The starting design is a 94-residue minibinder that lays its second and third helices against the strands of its target, a sporulation protein.

Target sequence: MFEESKEKAASALKLPKDVVLGEVLVSFLGRHSVVIENYRSIILYTDCSIKLQAKNCRVIIGGSRLMIEYYTNEEMKINGFIKSLEFE

Starting binder: GLERLKELLEEIKVLREEFKRAYEEYKGAGKETLERIARFYGKASYDLIREVFRIVPEMGGMDSETERVVNEFIDNFNEVEDVKDKLELLIMAQ

Here is the predicted structure of the unmutated complex.
């Protein structure tokens, strides 16, 4: 019952560091695809620049013909001709 | 196409206003009620944004009007997420 919330917190202590700390994860499949996890929101979506808000930074994917392939609560996938990754 | 994206924009605007009203009406409710409201509006908003992200690739890219509509949709979606975050804080305070 109410112990379930406490056990979720205890179980979170056994999770990988990136899950516990909520750090943004960026995984490239060459220069054509990137998967981003632990983002908080989308700031800007254009075919040459996609800007995301993360916990401690903003992530900017630059390129051409960029398109979000899918977007879920946990991750998004961007396809296109990727030229840059910047943090602000 | 663009016509459907504009319909989705109107839908997220309506959802945003409905959620804001629900927040004000139910902010004193119990934890379980608040959780149901957060899940309902959270799911509804995600159903809309998933459709936006399905349509844009089908259009083969975005011209400037499409970019404006999509980014306006995203702004409204982010407002829904802001209301959801406020509701989650109330849940945590219980």
């Amino acid at each position: 019952m109410f112990e379930e919330s406490k056990e979720k917190a205890a179980s979170a202590l056994k999770l990988p560091k990136d899950v516990v700390l909520g750090e943004v994860l960026v995984s490239f499949l060459g220069r054509h695809s990137v998967v981003i996890e632990n983002y908080r929101s989308i700031i800007l979506y254009t075919d040459c620049s996609i800007k995301l808000q993360a916990k401690n930074c903003r992530v900017i994917i630059g390129g051409s013909r960029l398109m979000i392939e899918y977007y879920t609560n946990e991750e998004m996938k961007i396809n296109g001709f990727i030229k840059s990754l910047e943090f602000e | 196409g663009l016509e459907r994206l504009k319909e989705l924009l109107e839908e997220i605007k309506v959802l945003r206003e409905e959620f804001k009203r629900a927040y004000e009406e139910y902010k004193g409710a119990g934890k379980e009620t608040l959780e149901r409201i957060a899940r309902f509006y959270g799911k509804a908003s995600y159903d809309l944004i998933r459709e936006v992200f399905r349509i844009v690739p089908e259009m083969g890219g975005m011209d400037s009007e499409t970019e404006r509509v999509v980014n306006e949709f995203i702004d409204n979606f982010n407002e829904v997420e802001d209301v959801k975050d406020k509701l989650e804080l109330l849940i945590m305070a219980q």

The binder's Phe53 and Ile74 sit against target Ile42 and Tyr45, while its Asn71 and Asn78 hydrogen-bond to the target backbone. All structures and binding effects here are computed, not measured. Every change is made to the binder, starting from the best design so far, which I'll call the template.

Benchmarked against the template, the F53G/E67F mutant ranks far lower for predicted binding. No reliable complex emerges. Glycine removes the helix 2 ring that lay among target Ile42, Tyr45, Ile68 and Tyr71, a plausible cause, though E67F could contribute.

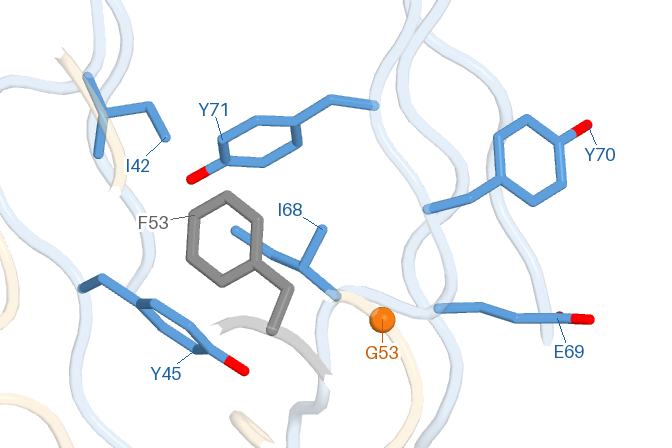
F53G beside target Ile42, Tyr45, Ile68 and Tyr71, with the old side chain gray, the new orange and target residues blue. Only one of the repeated predictions is pictured each time, with dashes for its possible hydrogen bonds; only those that persist from model to model count as bonds in the text.

As for N71R, the binder ends up binding far worse in the model, with no convincing placement. The helix 3 asparagine hydrogen-bonded to the backbone of target Tyr45, and arginine is probably too long to reproduce that geometry.

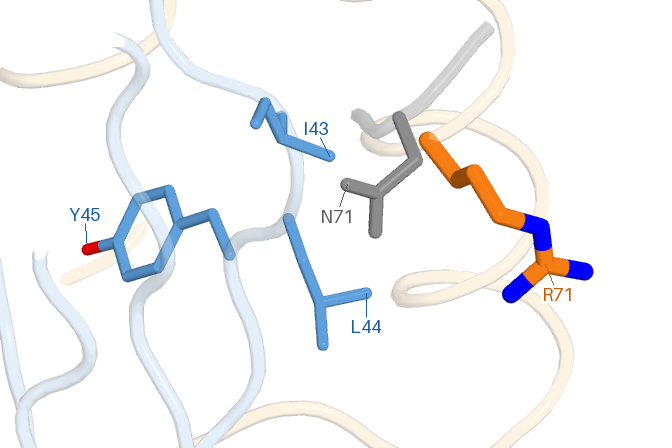
N71R beside target Ile43, Leu44 and Tyr45.

Given R50L, V56L, M62V and V70E, the model expects greatly diminished binding and cannot settle on a pose. Binder Met62, in a loop, and Val70 both touched target Tyr45. Shortening one and charging the other may spoil its nonpolar surroundings, but no change is isolated.

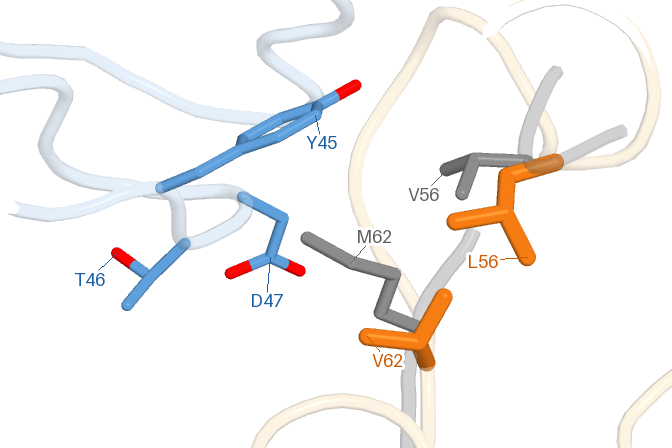
M62V and V56L laid onto the template's pose, near target Tyr45, Thr46 and Asp47.

I'd call P57R a big predicted winner for binding the target. Proline touched only target Met67; arginine keeps that contact, reaches Glu69 and hydrogen-bonds to its backbone. A long hydrogen-bond donor seems to suit this strand, and removing proline may also help helix 2. This becomes the template.

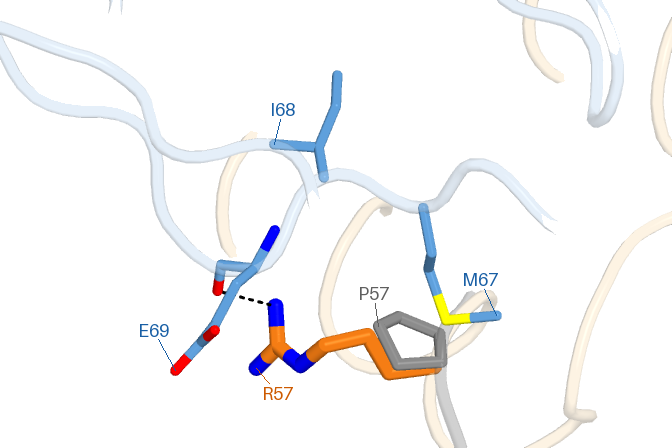
P57R beside target Met67, Ile68 and Glu69.

In terms of predicted binding, F53L makes the binder far inferior to the template. Leucine still meets target Tyr45, Ile68 and Tyr71 but misses Ile42. Binder Phe77 also loses target Tyr71, although binder Val56 gains Tyr45. Hydrophobicity alone apparently cannot replace the ring's size and shape.

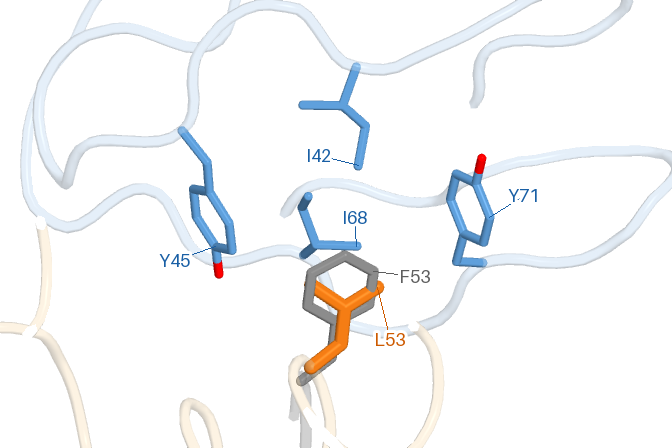
F53L among target Ile42, Tyr45, Ile68 and Tyr71.

Against the template, the E67Q/K84Y/E88Q mutant ranks higher for computed binding. Binder positions 84 and 88 had no lasting contacts; now both hydrogen-bond to the backbone of target Lys14, with Tyr84 resting against that lysine and Gln88 against target Pro16. The pose shifts, and binder Leu89 and Met92 also meet Pro16. Gln67 keeps target Thr46 but sheds both a backbone hydrogen bond and a like-charge approach to Asp47. I suspect the extended helix 3 interface matters most. All three changes carry forward.

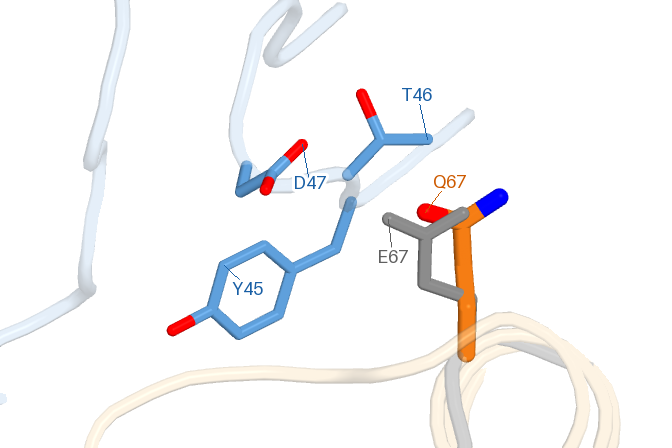
E67Q near target Tyr45, Thr46 and Asp47, with the old binder laid onto the new pose.

With I74E and F77M, the binder ends up with much worse modelled binding and no dependable pose. Ile74 covered target Ile42 and Tyr45, and Phe77 leaned on target Tyr71. Burying a carboxylate at 74 is likely costly, though the methionine may share the blame.

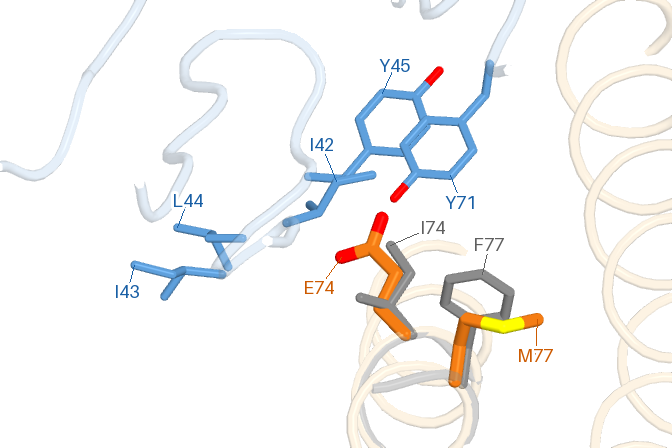
I74E and F77M laid onto the template's pose, near target Ile42, Tyr45 and Tyr71.

Given R57P, Q67A and Y84K, expected binding is sharply diminished. Pro57 retains target Met67 but loses Glu69, Ala67 leaves target Thr46, and Lys84 lets go of target Lys14. Binder Met92 also comes off Pro16, so the interface thins in several places at once.

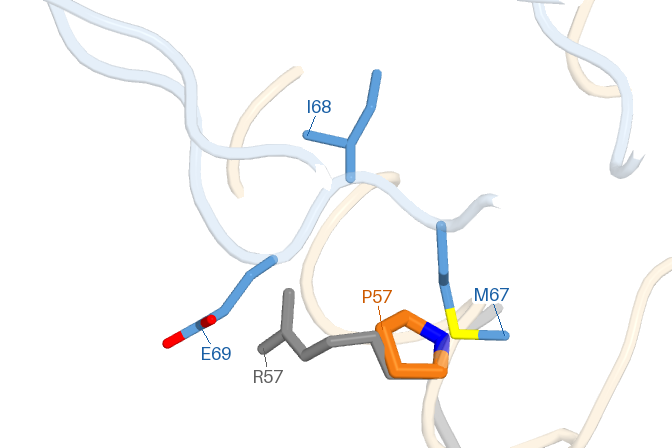
R57P beside target Met67, Ile68 and Glu69.

I'd call E35W neutral for predicted binding. Either side chain on helix 2 touches target Leu13. Binder Tyr84 and Gln88 gain hydrogen bonds to that leucine's backbone, and the contacts don't explain why no benefit follows. The template keeps Glu35.

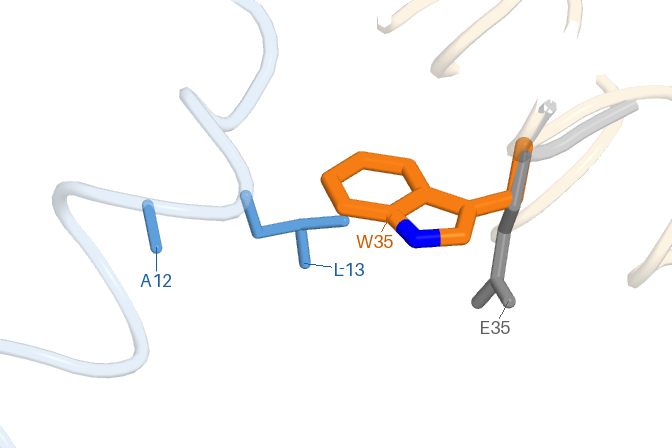
E35W beside target Ala12 and Leu13.

For modelled binding, R50Q with Q67E makes the binder superior to the template. Arg50 only grazed target Tyr71, whereas glutamine hydrogen-bonds to its backbone, although binder Tyr46 loosens from target Tyr71, Thr72 and Asn73. Glu67 regains its bond to the backbone of target Asp47, despite their like charges. These backbone bonds may outweigh the costs, and both changes are kept.

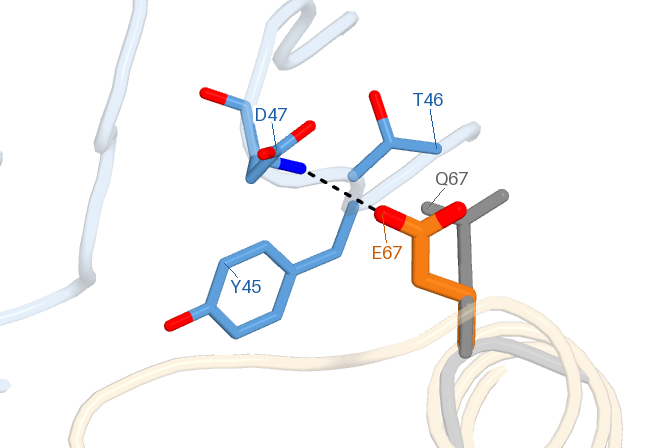
Q67E beside target Tyr45, Thr46 and Asp47.

Benchmarked against the template, F77H ranks about equally for predicted binding. Phenylalanine rested against target Tyr71, while the smaller, more polar histidine only brushes it, suggesting this helix 3 contact is dispensable. The template is unchanged.

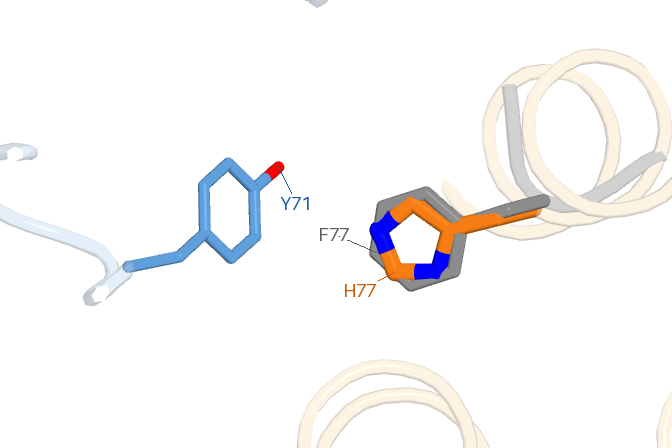
F77H beside target Tyr71.

As for Y46Q, Q50N, N71S and Y84R, the binder is predicted to bind far worse. Gln46 and Asn50 both hydrogen-bond to the backbone of target Tyr71, but Ser71 loses the backbone bond to target Tyr45, and Arg84 trades contact with target Lys14 for a spot near the like-charged Lys17. The pose shifts, adding backbone bonds to target Ile68 and Asp47, from binder Arg57 and Met62, while breaking binder Glu67's bond to Asp47, Glu81's salt bridge with Lys14 and Met92's contact with Pro16. The lost asparagine and new repulsion are both reasonable suspects.

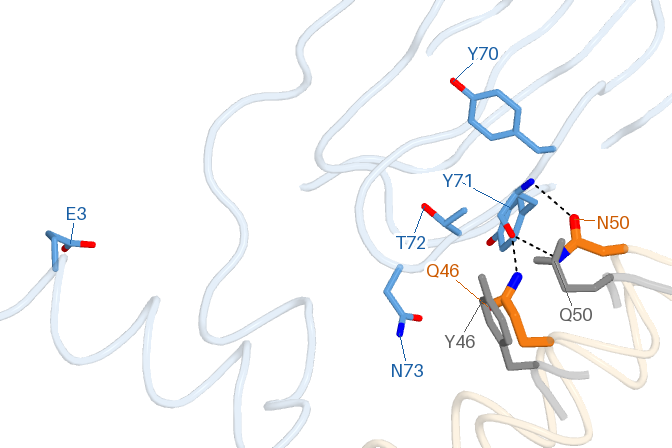
Y46Q and Q50N near target Tyr71, Thr72 and Asn73.

Given R57E, N71F, I74V and N78R, the model expects much weaker binding and finds no trustworthy arrangement. Binder Arg57, Asn71 and Asn78 bonded to the backbones of target Glu69, Tyr45 and Ile42, respectively. Glutamate may repel Glu69, phenylalanine lacks the amide, and arginine may overshoot, while Val74 offers less nonpolar surface. Their shares can't be separated.

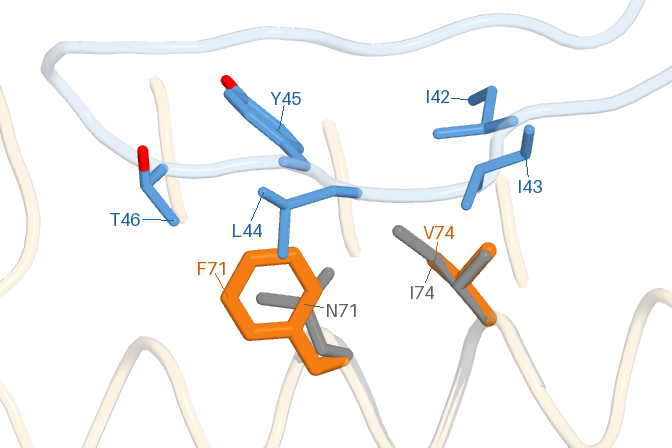
N71F and I74V laid onto the template's pose, near target Ile42, Leu44 and Tyr45.

I'd call R57Y, E67W, Y84W and L89I together a heavy loser for computed binding. Tyr57 still touches target Met67 and Glu69, but swaps the Glu69 backbone bond for a hydrogen bond to Asn79. Trp67 lies against target Thr46 and Asp47 without hydrogen-bonding, Trp84 moves from target Lys14 to Leu15, and Ile89 hardly reaches Pro16. Binder Glu81 loses its salt bridge, though Tyr46 regains its loop contacts. Aromatic bulk seems a poor trade for well-placed polar bonds here.

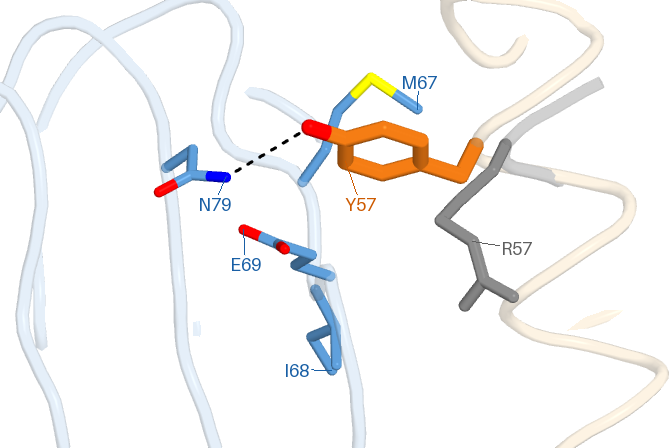
R57Y beside target Met67, Glu69 and Asn79.

In terms of expected binding, R39V, F53K, I74S and D85N leave the binder far inferior to the template, with its placement uncertain. Arg39 merely skimmed target Ser11, and Asp85 touched Pro16. The likelier trouble is putting lysine and serine where nonpolar side chains covered target Ile42 and Tyr45.

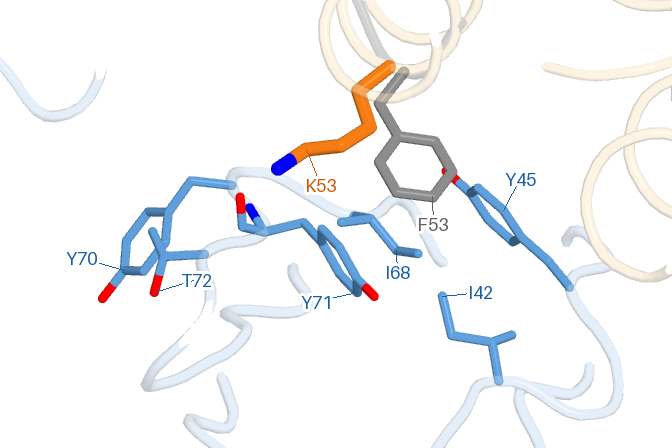
F53K laid onto the template's pose, among target Ile42, Tyr45, Ile68 and Tyr71.

Compared with the template, the F53E/D85E mutant ranks far lower for predicted binding, and no credible pose is found. Lengthening the acid beside target Pro16 is chemically modest, so I suspect the charge replacing Phe53 in its hydrophobic site.

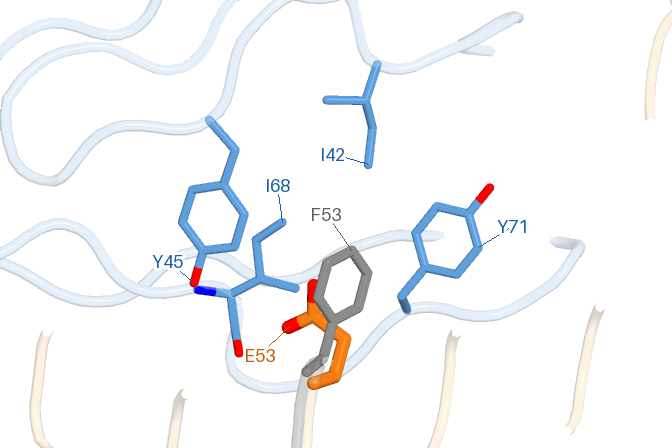
F53E laid onto the template's pose, among target Ile42, Tyr45, Ile68 and Tyr71.

With E25K, Y46M, L48K and F77H, the binder ends up binding better in the model. Met46 settles against target Tyr71, Thr72 and Asn73, which tyrosine only brushed, perhaps because a flexible side chain follows that surface more easily. Positions 25 and 48 make no persistent target contact before or after, and His77 again eases off Tyr71. Since F77H alone was neutral, methionine is my guess, though the lysines could act indirectly. All four changes are kept.

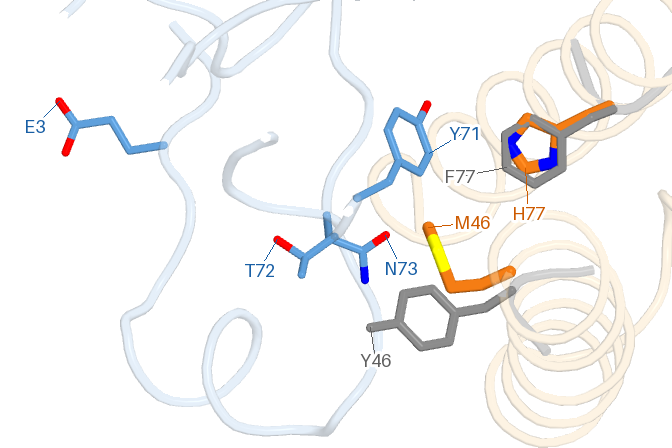
Y46M and F77H near target Tyr71, Thr72 and Asn73.

That mutant is the best overall, with a confidently modelled interface and far better predicted binding than the start. It carries E25K, Y46M, L48K, R50Q, P57R, F77H, K84Y and E88Q.

Final binder: GLERLKELLEEIKVLREEFKRAYEKYKGAGKETLERIARFYGKASMDKIQEVFRIVREMGGMDSETERVVNEFIDNHNEVEDVYDKLQLLIMAQ

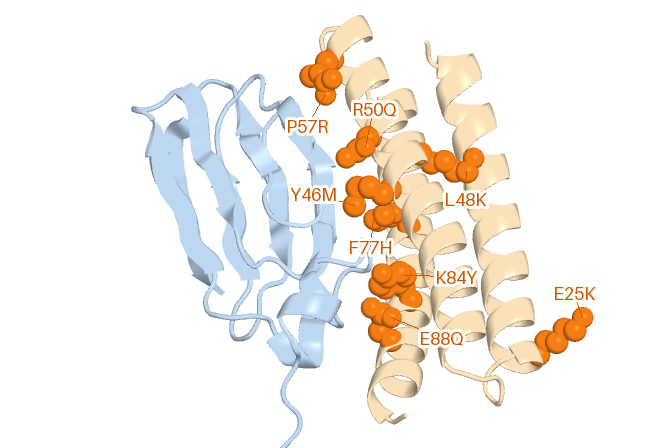
The final complex, with the target pale blue, the binder pale orange and side chains that differ from the start as orange spheres.

For this target, the predictions favor a nonpolar center, with binder Phe53 and Ile74 over target Ile42 and Tyr45, surrounded by side chains that hydrogen-bond to the target backbone. Single changes make the clearest case for phenylalanine at 53, arginine at 57 and asparagine at 71. Grouped changes support flexible Met46, polar Gln50, and Tyr84 and Gln88 reaching the target's Lys14 to Pro16 loop, and I'd keep Asn78 for its backbone bond. Binder positions 35 and 77 look more tolerant. The predictions argue against shrinking or charging the center, trading backbone hydrogen bonds for bulk and, more tentatively, putting a positive charge at 84 near the target's lysines.